# Shaping a minibinder for a bacterial short-chain dehydrogenase/reductase

One asparagine stands out at this site on a bacterial short-chain dehydrogenase/reductase (SDR): a polar side chain set between two isoleucines on a strand, with helices nearby.

Target sequence: MFDANVLGTQLVMKHTLPVMSKQGSGSLINISSQAGLVGIPRGSVYAASKHAVNGLTRSAALEVAAKGVRVNAIAPGPVETDMFDRFVGRDAVAKAEFLSRMPTGRIATTGEIAATALFLASDSARSIVGQIITVDGGYSVG

Starting minibinder, 65 residues: SHIHFLFLIRGDILQIIAVKKPEELPPDLMKESEKIQADIQKFSNPPSEGAIKIIMIIMEELKKQ

Here is the predicted structure of the unmutated complex.
């Protein structure tokens, strides 16, 4: 798990960033996780892999910035999917307890992650370099 | 100028690449990544529901441009 996630991410960057640098433009966005910024009980290998993705993001961003290429990461919290809805809907008390962990009282949507990615890819984000942008309802800032 | 999006997905891993000249990227990028990953990983996971939905939403928004 860790080696595949981290090395796979690095290899995509190794094969793409030099080409983008030669073009003098481009944006690469890694989808990381809030687990790359905080610890997750019983998820240490997953969290370690996402911490590594954030490290790769920062280092690569510094290496290619002068070439007009940006590298950033989005760090989602839990995301609303059919599987998540089905799981939490079985126990109203557990659902309320889980949602209370986010200061907003709700989990992120795939639409919110997509919108963040579109923004980071746009020229409006040209000064956003090497950043890990959390989309987690405030969970990781607490 | 046009910005082209490339989505590299491996299980729950998603990388999004916005470039001007996608034809200059390695032509077998996805296969090359999976081949190298297989040398150090047991099995590839199917794409996650969340990753697929994110890609679909981005592609739909790009149609409006």
């Amino acid at each position: 798990m860790f080696d595949a996630n981290v090395l796979g991410t690095q290899l995509v960057m190794k094969h793409t960033l030099p080409v983008m640098s030669k073009q003098g433009s481009g944006s690469l966005i890694n989808i990381s996780s809030q687990a790359g910024l905080v610890g997750i009980p019983r998820g240490s290998v997953y969290a370690a892999s996402k911490h590594a993705v954030n490290g790769l993001t920062r280092s690569a961003a510094l290496e290619v910035a002068a070439k007009g290429v940006r590298v950033n990461a989005i760090a989602p919290g839990p995301v609303e999917t059919d599987m998540f809805d089905r799981f939490v809907g079985r126990d109203a008390v557990a659902k309320a307890e889980f949602l209370s962990r986010m200061p907003t009282g709700r989990i992120a949507t795939t639409g919110e992650i997509a919108a963040t990615a579109l923004f980071l890819a746009s020229d409006s984000a040209r000064s956003i370099v090497g950043q890990i942008i959390t989309v987690d309802g405030g969970y990781s800032v607490g | 100028s046009h910005i082209h999006f490339l989505f590299l997905i491996r299980g729950d891993i998603l990388q999004i690449i916005a470039v001007k000249k996608p034809e200059e990227l390695p032509p077998d990028l996805m296969k090359e990544s999976e081949k190298i990953q297989a040398d150090i990983q047991k099995f590839s996971n199917p794409p996650s529901e969340g990753a697929i939905k994110i890609i679909m939403i981005i592609m739909e928004e790009l149609k409006k441009q």

That asparagine, target N30, hydrogen-bonds to binder Q15. The binder's second strand pairs with target S27, I29 and I31, while its second helix lies against target T110, A114 and L118.

All structures and binding effects described here are predicted by computation rather than measured. Each step makes one mutation in the incumbent, the best binder so far.

## Step 1: G50A

Problem: What does adding a methyl group to the second helix, G50A, do?

Solution: The predicted effect is neutral, so the incumbent stays. Glycine only grazes target T81 and T110, and alanine adds just a faint contact with target V79.

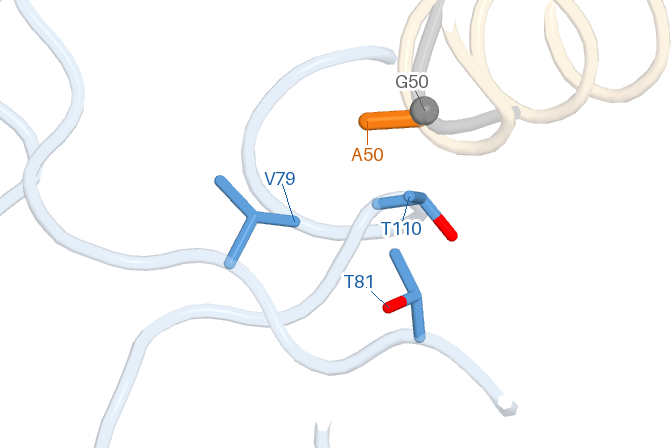
G50A, with the old residue gray, the new one orange, and target V79, T81 and T110 blue. Each close-up shows one of several predicted models, with close polar atoms joined by dashes; the text goes by what most predictions agree on, which may be fewer bonds.

## Step 2: L25M

Problem: How does L25M fare in the loop after the second strand?

Solution: It is computed to be unfavorable, and leucine stays. Leucine rests against target T16 and V19, whereas methionine finds no stable contact. Binder K21 and E24 also lose hydrogen bonds to target Q23. Both side chains are hydrophobic, so leucine's branched shape may be what seats this loop.

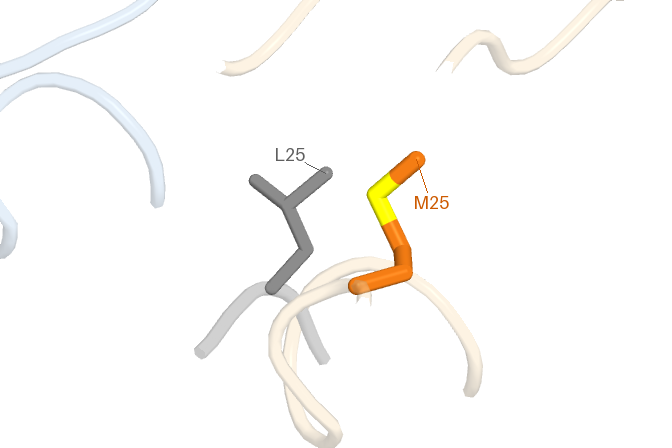
L25M, with the old binder overlaid on the new pose and no target residue close enough to draw.

## Step 3: I17V

Problem: What follows when I17V shortens a side chain on the second strand?

Solution: The variant is less likely to bind, by the model, and is dropped. Valine still meets target T16, M20 and L28, but binder L25 loses target T16 and binder E24 loses its bond to target Q23. Isoleucine's extra carbon may help position the neighboring loop.

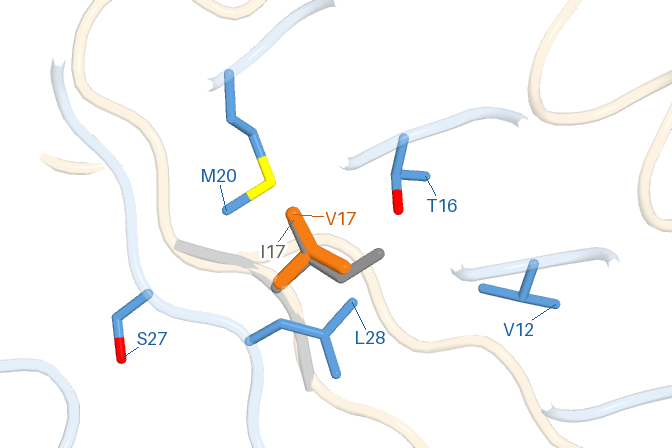
I17V beside target V12, T16, M20, S27 and L28.

## Step 4: I17N

Problem: What if I17N puts an amide at the same position?

Solution: This is predicted to be severely damaging, so isoleucine remains. The model cannot place the binder reliably, leaving no new contacts to inspect. Burying a polar amide against target M20 and L28 would plausibly cost hydrogen bonds to water without replacing them.

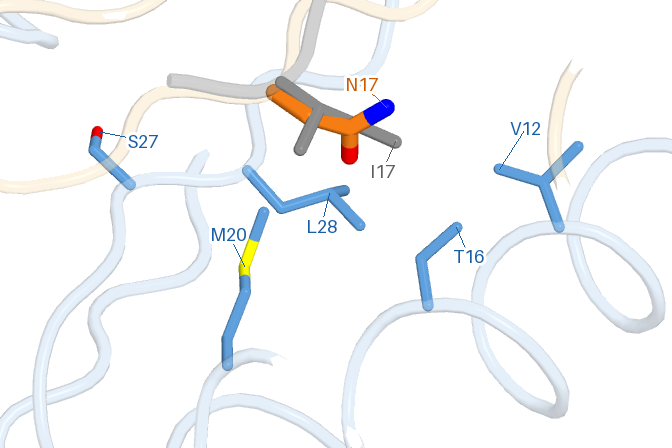
I17N with target V12, T16, M20, S27 and L28.

## Step 5: K35E

Problem: K35E reverses a charge in the first helix. What is the effect?

Solution: It is computed to be strongly favorable, and this variant becomes the incumbent. Neither side chain steadily touches the target. Elsewhere, binder R10 gains target V12, and binder D12 gains target N5 and Y46, while binder L29, I36 and Q37 lose their packing. The charge may shift how the binder settles, but these contacts do not explain so large a gain.

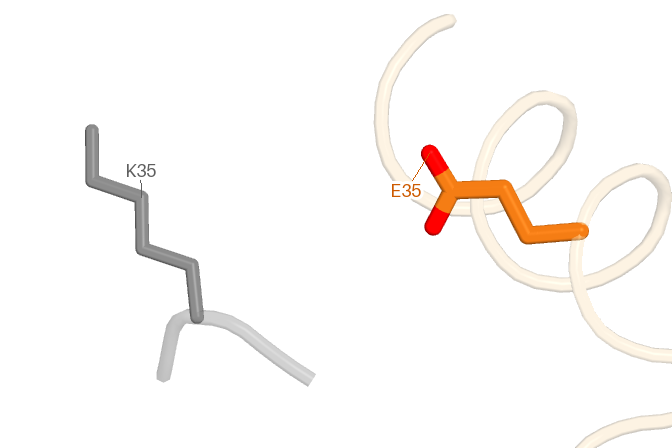
K35E, with the old binder overlaid on the new pose and no target residue within drawing range.

## Step 6: I40P

Problem: How does I40P play out in the loop after the first helix?

Solution: The predicted effect is positive, and I40P joins K35E in the incumbent. Binder I40 touches target D3 in the starting design, but with K35E present neither isoleucine nor proline holds a contact. Proline restricts the backbone and may steady the loop, though the contacts offer no explanation.

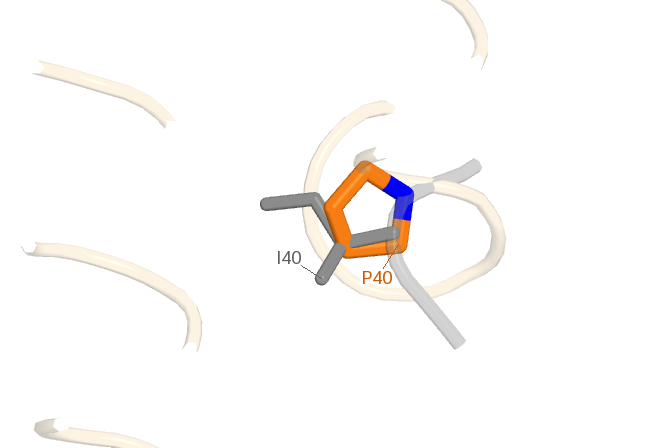
I40P, with no target residue near enough to show.

## Step 7: F5V

Problem: What happens when F5V removes an aromatic ring from the first strand?

Solution: The mutation is predicted to be tolerated, and the incumbent stands. Phenylalanine lies against target L118 and A121, contacts that valine loses. New packing between binder I16 and target I29 may compensate.

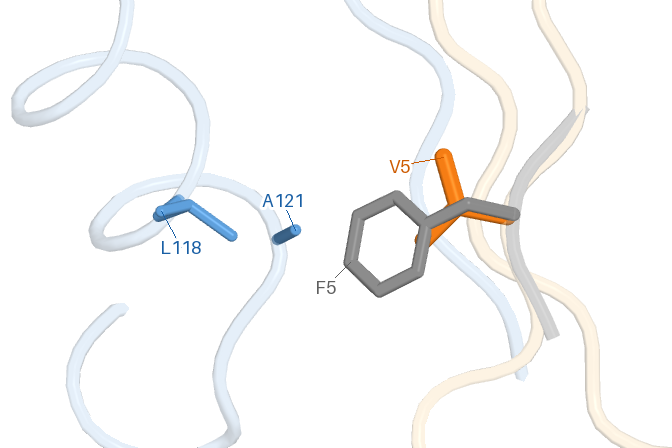
F5V near target L118 and A121.

## Step 8: E49K

Problem: What does the charge reversal E49K do in the second helix?

Solution: Binding is about equally likely, by the model, so glutamate stays. Glutamate hydrogen-bonds to the backbone of target D82 and M83, despite the aspartate's like charge. Lysine gives up those bonds for a salt bridge with target D82, while binder K53 loses its own. The gain and losses may cancel.

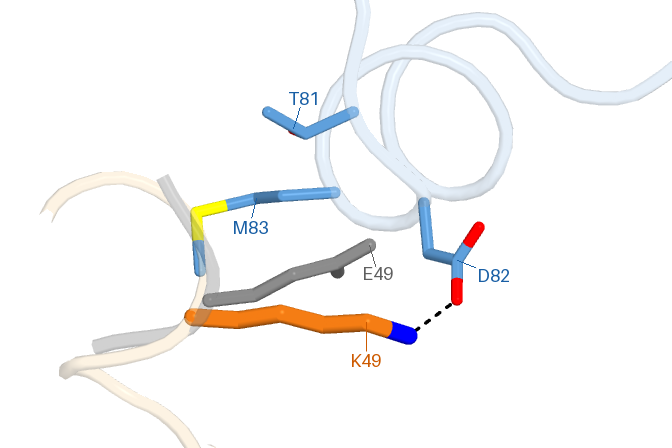
E49K beside target T81, D82 and M83.

## Step 9: I16V

Problem: How does trimming a second-strand side chain with I16V turn out?

Solution: It is computed to be neutral and is not kept. The backbone hydrogen bond to target I29 persists, while packing moves from target I31 to I29. Both β-branched residues suit a strand, which probably preserves the pairing.

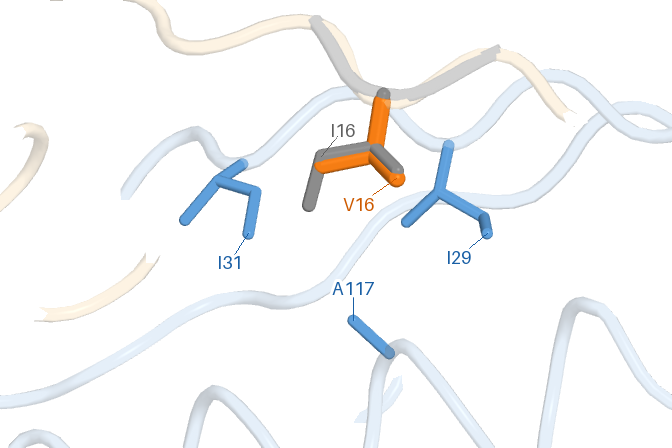
I16V with target I29, I31 and A117.

## Step 10: E24A

Problem: E24A removes a carboxylate from the loop after the second strand. What results?

Solution: The predicted effect is negligible, and the incumbent holds. Glutamate's hydrogen bond to target Q23 disappears, and alanine only brushes target V19 and Q23. That bond may be worth little because water competes for it.

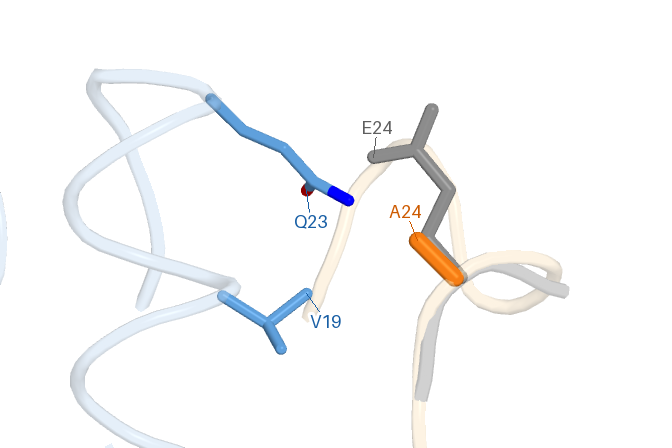
E24A near target V19 and Q23.

## Step 11: R10H

Problem: What comes of R10H on the first strand?

Solution: Histidine is predicted to be tolerated, without displacing the incumbent. Both side chains lie over target G8 and V12, suggesting that covering this surface matters more than carrying a positive charge.

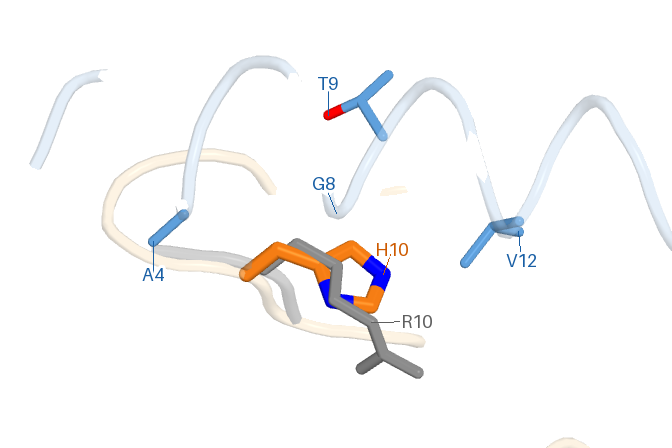
R10H beside target A4, G8, T9 and V12.

## Step 12: D12H

Problem: How does D12H affect the loop between the strands?

Solution: Computed binding is essentially unchanged, and aspartate stays. Histidine adds packing against target M1 and Y46, while the backbone hydrogen bonds to target N5 and K50 persist. This position may contribute mainly through its backbone.

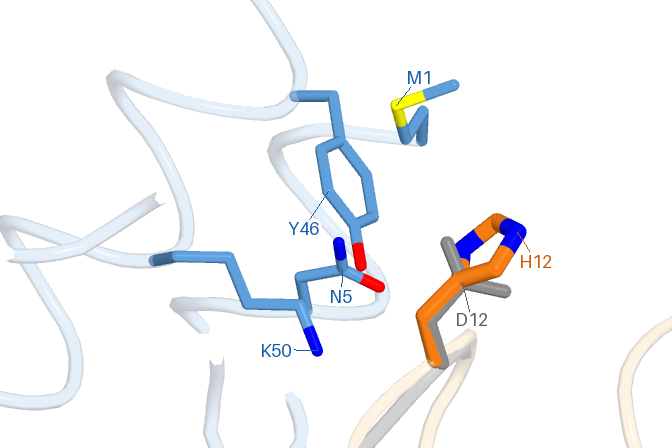
D12H among target M1, N5, Y46 and K50.

## Step 13: I57D

Problem: What if I57D swaps a hydrophobic residue for an acid in the second helix?

Solution: The swap is predicted to be tolerated but is not adopted. Isoleucine covers target T110, G111 and A114. Aspartate loses the alanine contact but hydrogen-bonds to target T110 and the G111 backbone. The start of a helix often welcomes a carboxylate, which may offset the lost packing.

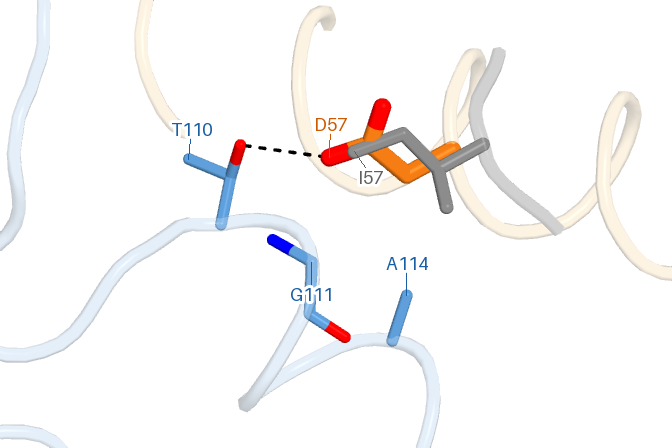
I57D against target T110, G111 and A114.

## Step 14: L25N

Problem: What does L25N do in the loop after the second strand?

Solution: The predicted effect is strongly negative, and leucine is retained. Asparagine touches target Q23 instead of T16 and V19, and binder D12 loses its backbone bonds to target N5 and K50. Together with L25M, this suggests that both hydrophobicity and shape matter here.

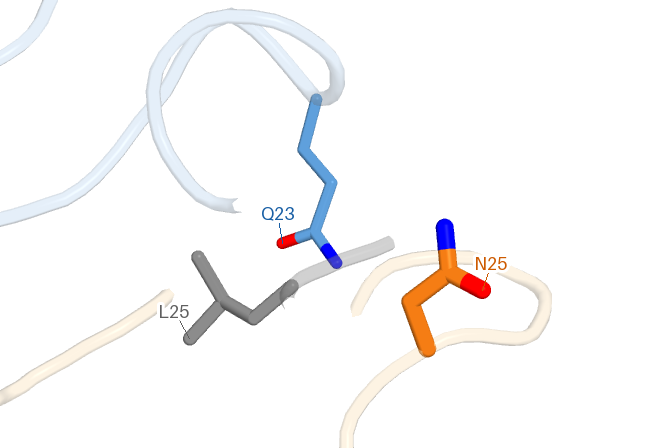
L25N near target Q23, with the old binder overlaid on the new pose.

## Step 15: I58M

Problem: How does the more flexible side chain of I58M fare in the second helix?

Solution: By the model, it is about as likely to bind, so isoleucine stays. Methionine keeps target A114 and L118 and adds A117. The cost of ordering a flexible chain may cancel the extra packing.

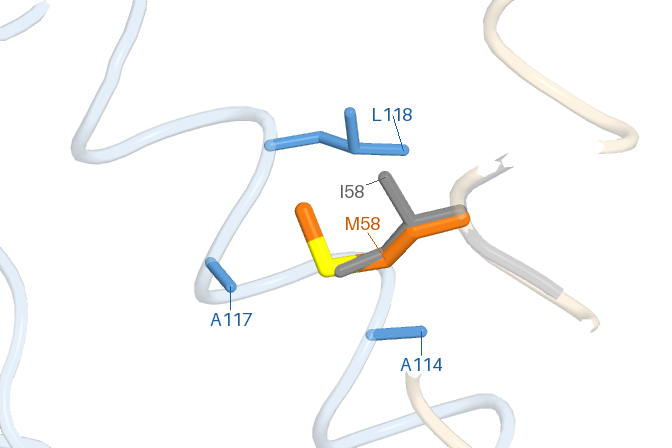
I58M beside target A114, A117 and L118.

## Step 16: I54L

Problem: What happens when I54L moves a side-chain branch in the second helix?

Solution: The mutation is computed to be neutral, leaving the incumbent in place. Leucine retains target T110, I113 and A114 and reaches I31, while binder E49 loses contacts with target T81 and the D82 backbone. This patch seems to accept either shape.

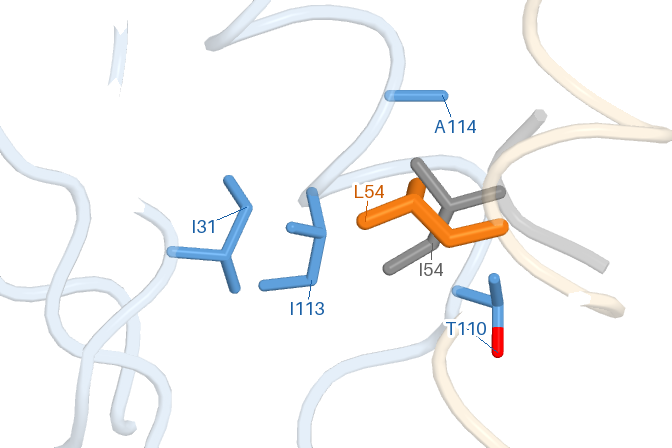
I54L among target I31, T110, I113 and A114.

## What this target wants

The best design carries K35E/I40P. By the model, it is far more likely to bind than the start, and its interface is predicted with confidence.

Final sequence: SHIHFLFLIRGDILQIIAVKKPEELPPDLMKESEEIQADPQKFSNPPSEGAIKIIMIIMEELKKQ

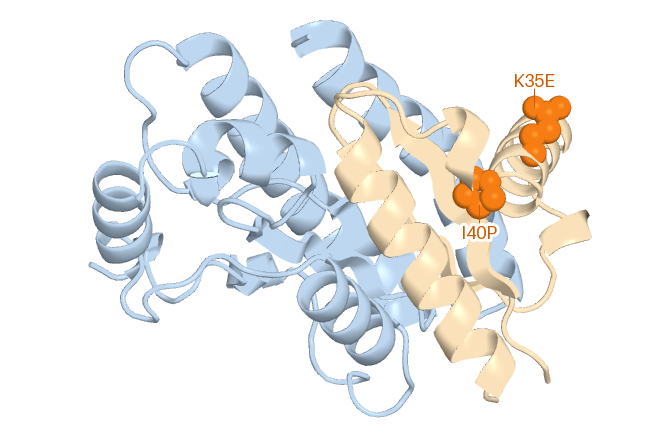
The final complex, with the target pale blue, the binder pale orange and the K35E/I40P side chains as orange spheres.

The predictions favor a binder strand whose L14, I16 and A18 backbones pair with the target strand, with binder Q15 bonding to target N30. Alongside it, hydrophobic side chains at binder positions 54 and 58 cover the helix around target A114, with some freedom of shape. Binder positions 5, 10, 12, 24, 49, 50 and 57 each accept the alternative tried. Away from direct contact, the model prefers glutamate at binder position 35 and proline at 40, for uncertain reasons.

Among the contacts tested, the predictions depend most on binder I17 and L25, branched hydrophobic side chains covering target T16, V19, M20 and L28. They disfavor shortening the first or making the second unbranched, and most strongly disfavor polar asparagine at either.